Biochemist: A phenylalanine sits on a helix at this site, offering its ring to a binder. The target is a MIP18 family-like domain-containing protein from Thermococci.

Target sequence: MGRREILELLKSVKNPFTDMDIVSEGLVTKVEVDEVENKVRIYVAFARHTPPHPFVMAVNWPLQAKIVRDMVKVLEDKVGYLEILDDTTLQRYYPLNDEE

Starting minibinder: SKPSFSARQKRRINDIILRGFALFVRDLRAEGRRAGKPDSEVEREIEAARAEMLRTMEFVRNN

Folding the sequences together gives this model.
């Protein structure tokens, strides 16, 4: 599955606060595809829009967690390996357990 | 069929948000004093933060 096809699937994932899809809103900033190994890595613009104050982090966390969950739902049956990273800090949002 | 957050998680998330809001209000007021901001501007920032908090708490409740 190529980068274009992954982006089209990701357009079905919406930010419930803006009612925009996460691709059109600019939250998905990079997609890396290894078609031979069927591996996909997706970069999201979460940290650079989330100043590092405990309150701002706390109010954004449930939304970000929901978006990551929805991205996984759309892609999990389509790819062999999926990783979701922050585009600035490289923090991993998915997977959270390496043993799985 | 599965909710995004369990009832226990919802309570913990809401507690973290409420505690964070109290700290944020304190920090906004301290920053405003240092920067010489009008009191009305600081109060507008606090009200915007309160609106964000309430929107997220409603989101958590419904998910």
């Amino acid at each position: 599955m190529g980068r274009r096809e992954i982006l089209e699937l990701l357009k079905s994932v919406k930010n419930p606060f803006t009612d925009m899809d996460i691709v059109s809103e600019g939250l998905v900033t990079k997609v890396e595809v290894d078609e031979v190994e069927n591996k996909v890595r997706i970069y999201v613009a979460f940290a650079r829009h989330t100043p590092p104050h405990p309150f701002v982090m706390a109010v954004n966390w449930p939304l970000q967690a929901k978006i990551v969950r929805d991205m996984v739902k759309v892609l999990e049956d389509k790819v062999g390996y999926l990783e979701i990273l922050d585009d600035t800090t490289l923090q991993r949002y998915y997977p959270l357990n390496d043993e799985e | 069929s599965k909710p995004s957050f369990s009832a226990r998680q919802k309570r913990r998330i809401n507690d973290i948000i409420l505690r964070g809001f109290a700290l944020f209000v304190r920090d906004l007021r301290a920053e405003g004093r240092r920067a010489g901001k009008p009191d009305s501007e600081v109060e507008r920032e606090i009200e915007a933060a309160r609106a964000e908090m309430l929107r997220t708490m409603e989101f958590v409740r419904n998910n």

How do they meet?

Structural biologist: That ring is target F55, and the binder's two helices surround it with F21, F24, A49 and M53. The binder's second helix also covers target F17, V59 and P62, while its N-terminal loop reaches target R69. All the structures and binding changes here are computed, not measured.

Biochemist: Would you expect F24V, in the first helix, to loosen the binder's hold?

Structural biologist: Yes, the predicted hold loosens greatly. Binder F24 lies against target H53, F55 and V56, and with valine no reliable bound arrangement emerges. The short, branched side chain probably cannot fill that space.

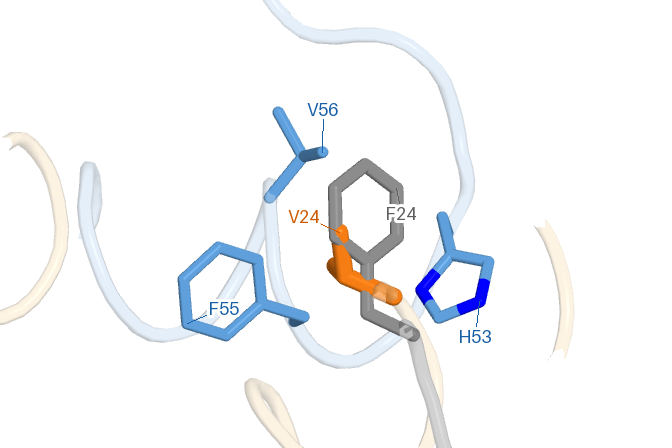
F24V overlaid on the earlier pose, with the old side chain gray, the new one orange, and target H53, F55 and V56 blue. These views use one predicted model apiece and draw its polar contacts as dashes; the text follows the consensus of the predictions, so the two can differ.

Biochemist: If R55A were made in the second helix, would predicted binding suffer?

Structural biologist: No, it is expected to hold steady. The arginine rests on target F17, which alanine only grazes. Binder E52 gains contact with target V59, perhaps compensating. The starting design stays.

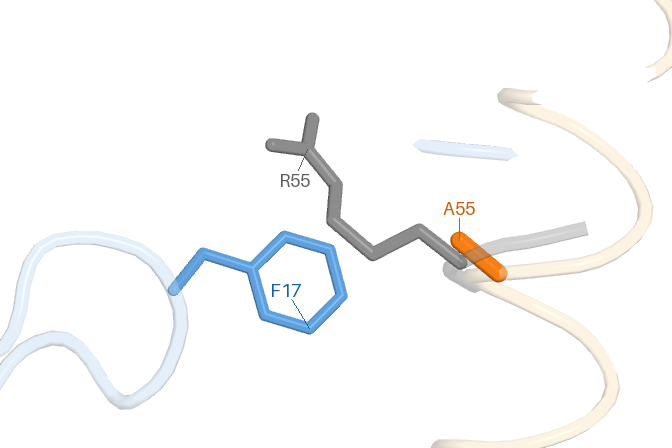
R55A beside target F17.

Biochemist: Weaker or stronger in the model: the binder with R55M?

Structural biologist: Weaker, as modelled. Methionine still meets target F17, but the charge is gone, and binder I17 loses touch with target V59.

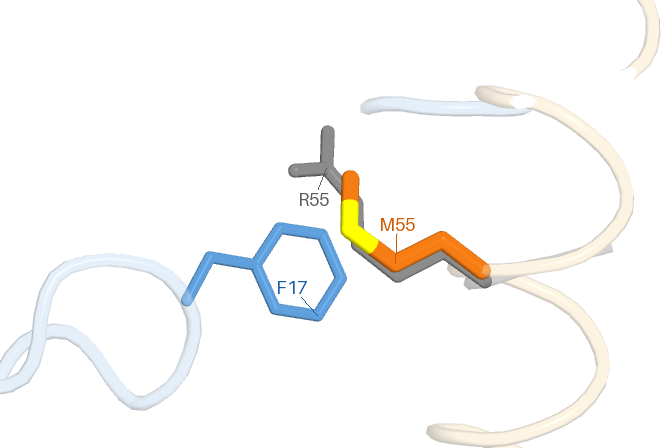
R55M beside target F17.

Biochemist: Would you expect F21R to loosen the hold?

Structural biologist: Yes, the predicted loss is large. Binder F21, in the first helix, presses against target F55, and the mutant has no convincing placement. A charge is probably costly in that nonpolar cluster.

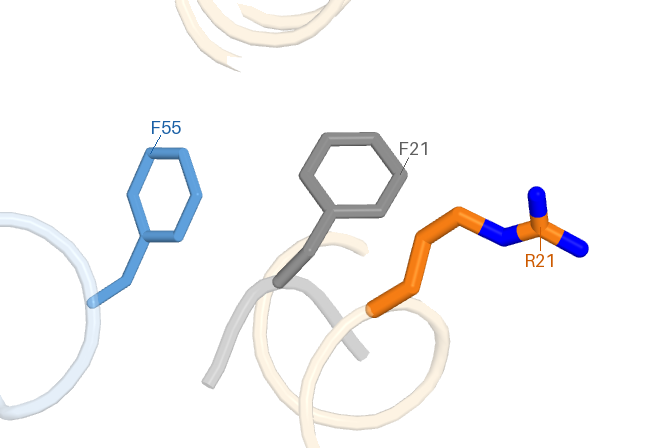
F21R overlaid on the earlier pose, near target F55.

Biochemist: With I17H, would computed binding suffer?

Structural biologist: Yes, it is predicted to suffer badly. Binder I17, a turn earlier, covers target A58 and V59. With histidine the docking becomes uncertain, plausibly because a polar ring suits those small hydrophobic side chains poorly.

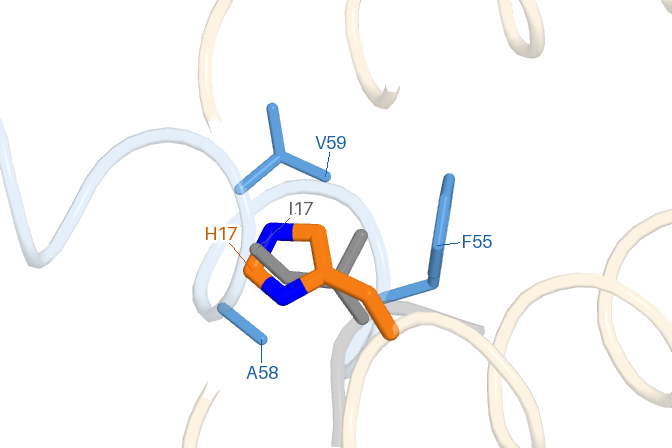
I17H with target F55, A58 and V59.

Biochemist: Is F24I predicted to be weaker or stronger?

Structural biologist: Far weaker in the prediction. No dependable arrangement replaces the ring's fit against target H53, F55 and V56. Isoleucine, like valine, branches next to the backbone, so hydrophobicity without a suitable shape seems insufficient.

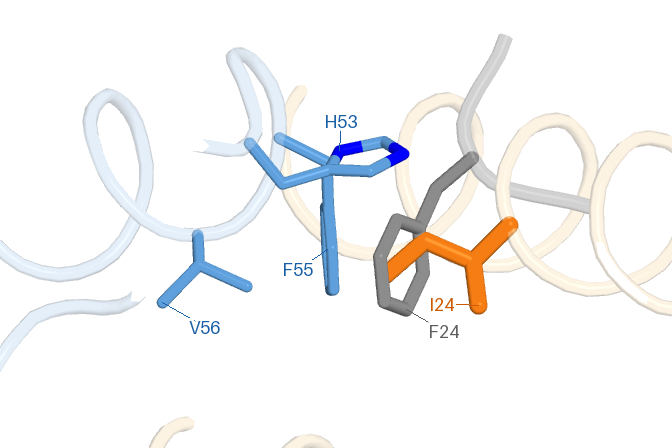
F24I with target H53, F55 and V56.

Biochemist: Would you expect R55I to loosen the hold?

Structural biologist: Yes, the modelled hold loosens sharply. Isoleucine gives up the contact with target F17. Binder I17 also leaves target V59, and binder T56 loses both its hydrogen bond to that valine's backbone and its contact with target P62. The branched residue may disturb how the helix sits.

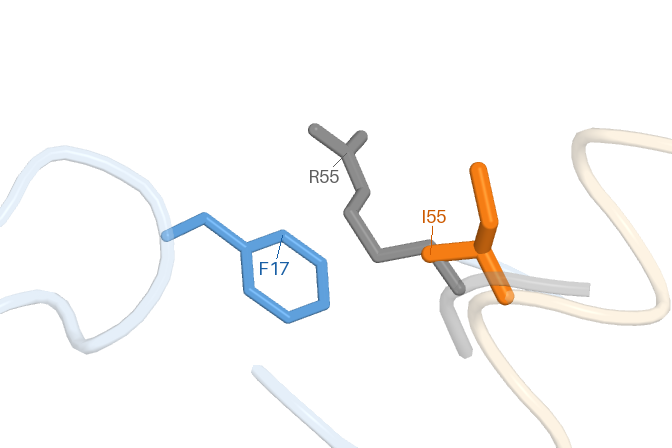
R55I near target F17.

Biochemist: If K2P were made in the N-terminal loop, would predicted binding suffer?

Structural biologist: No, it is actually expected to improve. Lysine has no lasting target contact, and proline only brushes target R69, so contacts explain little. Stiffening the loop or removing a positive charge near that arginine might help. This mutant becomes the best design so far.

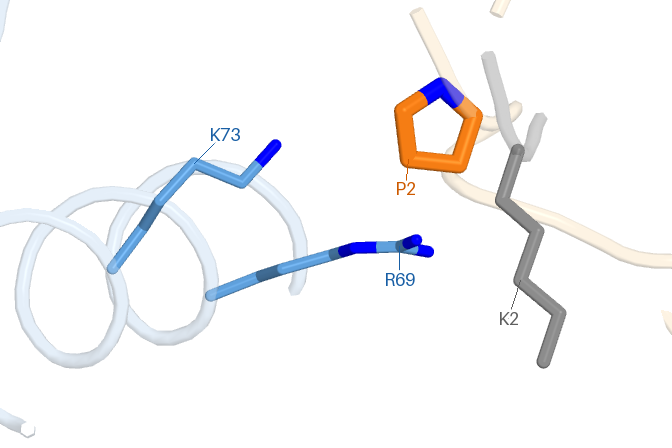
K2P with target R69 and K73.

Biochemist: Weaker or stronger in the model: adding E52L?

Structural biologist: Stronger, as computed. In the second helix, glutamate hardly reaches target V59, whereas leucine settles against it, probably a better match for a nonpolar surface. Binder I13 gains target P62, and binder R55 hydrogen-bonds to the backbone of target F17. Binder P3 and T56 lose their hydrogen bonds to the target, and T56 leaves target P62. E52L is carried forward.

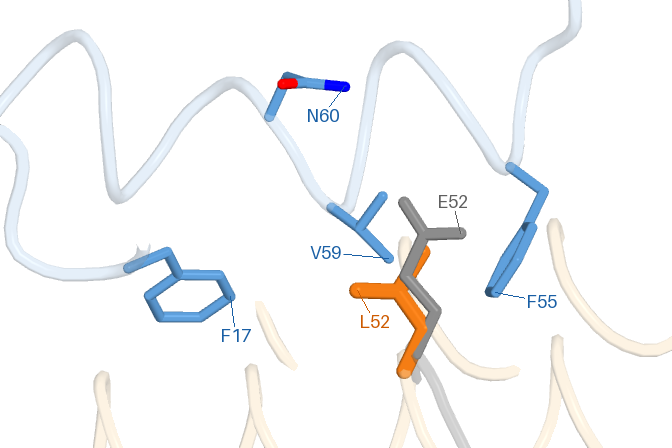
E52L with target F17, F55, V59 and N60.

Biochemist: Would you expect S4L to loosen the hold of K2P/E52L?

Structural biologist: No, the predicted hold tightens. Serine makes a backbone hydrogen bond to target R69, while leucine lies against target A65, K66 and R69, presumably using the hydrocarbon stems of the charged residues. Binder S1 and P3 gain hydrogen bonds to target R69, and binder L52 reaches target F17, though binder I13 leaves target P62. The best design so far is now K2P/S4L/E52L.

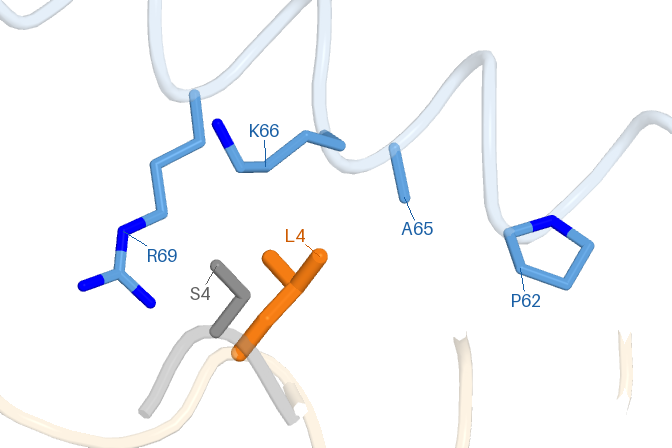
S4L with target P62, A65, K66 and R69.

Biochemist: If V60F were added, would computed binding suffer?

Structural biologist: Yes, the predicted drop is steep. Both side chains meet target P62 from the end of the second helix. The first helix gains contacts, while binder P3 loses its hydrogen bond to target R69. The bulkier ring may push the binder into a poorer fit.

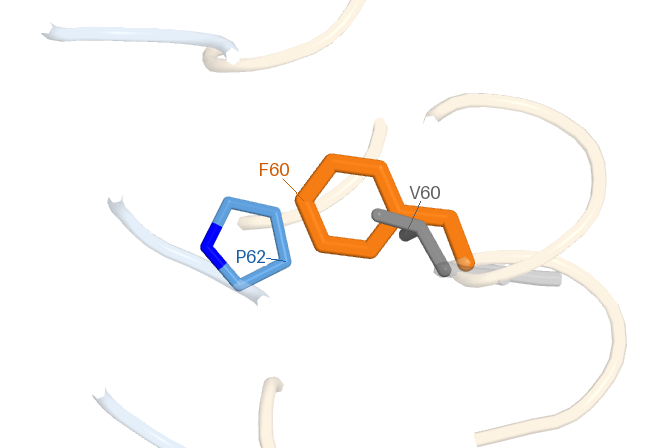
V60F beside target P62.

Biochemist: Weaker or stronger in the model: F24Y?

Structural biologist: Neither, by prediction. Tyrosine meets target H53 and F55 as phenylalanine does, so the hydroxyl appears tolerated. The mutation is not kept.

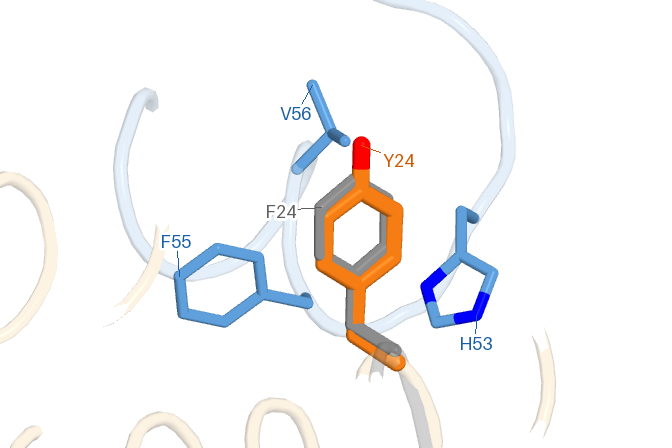
F24Y with target H53, F55 and V56.

Biochemist: Would you expect P2D to loosen the hold?

Structural biologist: No, the modelled hold is about unchanged, and proline stays. Either residue hydrogen-bonds to target R69 through its backbone. That suggests the earlier gain owes more to losing lysine than to proline's rigidity.

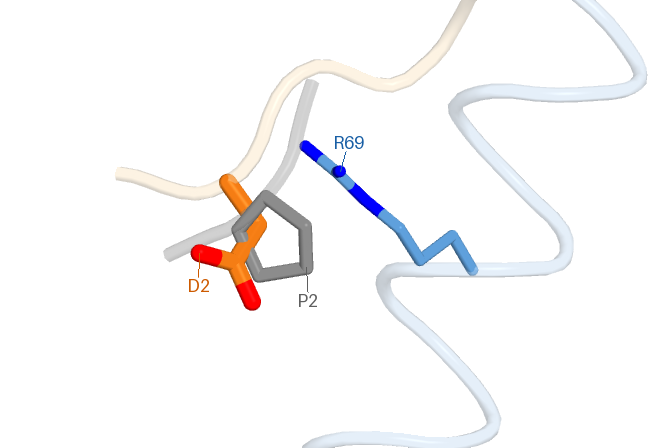
P2D beside target R69.

Biochemist: With A35T, would predicted binding suffer?

Structural biologist: No, it is expected to stay level. Neither residue at this first-helix position makes lasting contact with the target, and alanine remains.

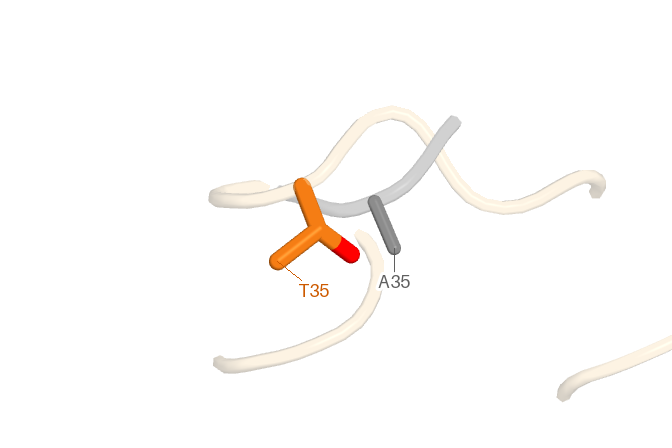
A35T, with no target residue close enough to draw.

Biochemist: Is F59Y predicted to be weaker or stronger?

Structural biologist: Weaker, in the model. From the second helix, binder F59 spans target P16, F17, P62, L63 and K66. Tyrosine loses P62 and K66, and binder S1 and L4 lose target R69 and A65, respectively. A hydroxyl probably fits this largely nonpolar pocket poorly.

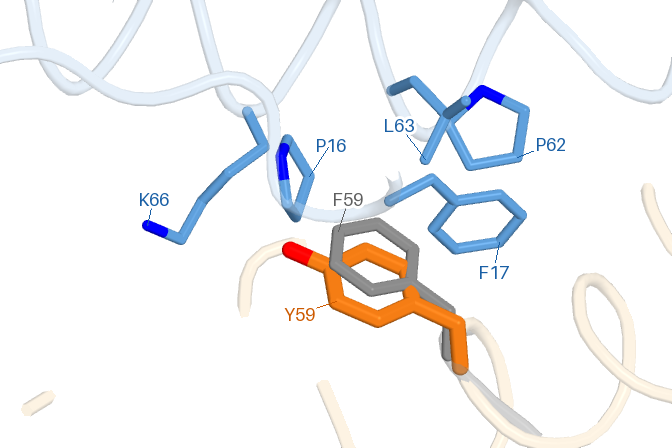
F59Y with target P16, F17, P62, L63 and K66.

Biochemist: Would you expect R55F to loosen the hold?

Structural biologist: Yes, the computed hold loosens. The new ring touches target P16, F17 and L63, but cannot make arginine's hydrogen bond to the F17 backbone. Binder F59 loses target F17, so the rings may compete, and contacts shift elsewhere too. Since alanine is tolerated in the starting design, hydrophobic bulk looks more troublesome here than losing arginine.

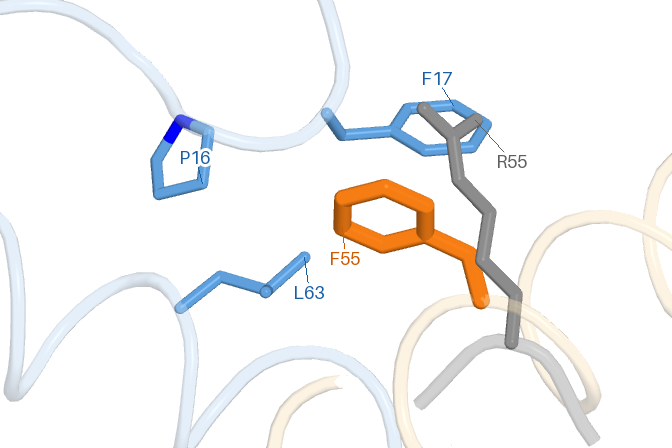
R55F with target P16, F17 and L63.

Biochemist: If F24L were made, would predicted binding suffer?

Structural biologist: No, it is expected to hold steady, and phenylalanine stays. Leucine preserves the contacts with target H53 and F55, so a ring seems optional. It branches farther out than valine or isoleucine, which may explain the difference, although those mutants have the starting design as their background.

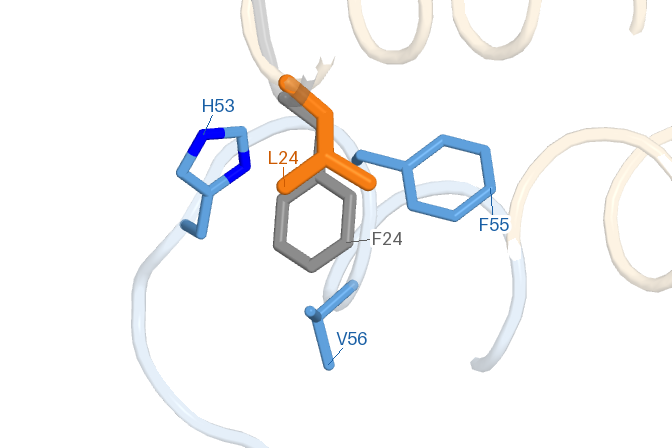
F24L with target H53, F55 and V56.

Biochemist: Weaker or stronger in the model: S1Q?

Structural biologist: Neither, as computed. At the binder's tip, serine's hydrogen bond to target R69 gives way to glutamine resting against it, apparently an even trade. Serine remains.

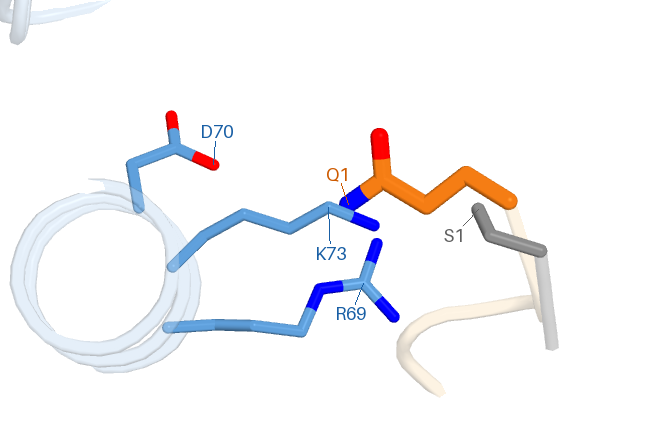
S1Q with target R69, D70 and K73.

Biochemist: Would you expect A49V to loosen the hold?

Structural biologist: Yes, the predicted hold is far looser. Valine, like alanine, meets target F55 from the second helix, but contacts rearrange. Binder I17 trades target A58 for F55, and binder S1 and F5 lose target R69 and A65, although binder T56 recovers contacts. There is probably little spare room beside the target's ring.

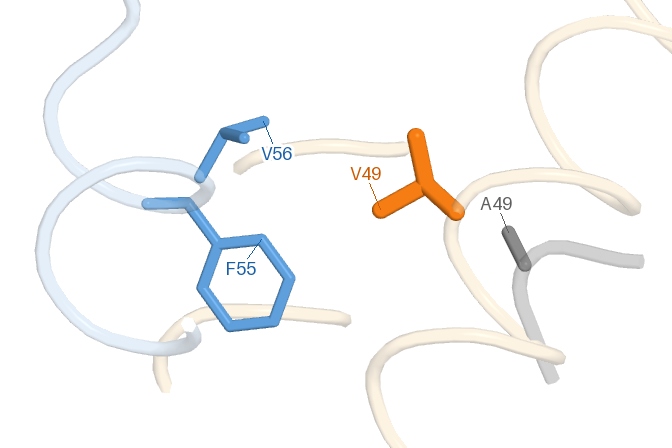
A49V with target F55 and V56.

Biochemist: Which design comes out best overall?

Structural biologist: K2P/S4L/E52L, which is predicted to bind far better than the start.

Its sequence: SPPLFSARQKRRINDIILRGFALFVRDLRAEGRRAGKPDSEVEREIEAARALMLRTMEFVRNN

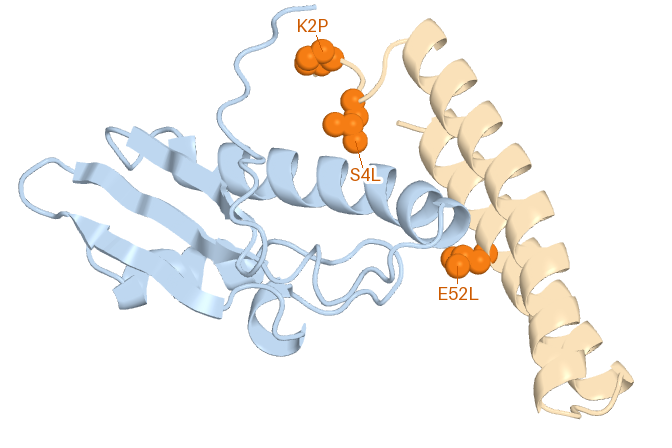
The final complex, with the target pale blue, the binder pale orange and the K2P/S4L/E52L side chains as orange spheres.

Biochemist: So what does this target want from a binder?

Structural biologist: The predictions favor a closely fitted nonpolar face. Around target F55, that means binder F21, a small alanine at 49, and phenylalanine, tyrosine or leucine at 24. Binder I17 and L52 cover target V59, binder F59 fills the pocket between target F17 and P62, and valine suits binder position 60. In the loop, they favor leucine at 4 and proline or aspartate at 2, with the backbone hydrogen-bonding to target R69.

On the binder, they argue against arginine at 21, histidine at 17, branching next to the backbone at 24, a hydroxyl at 59, extra bulk at 49 or 60, and large hydrophobic side chains in place of R55.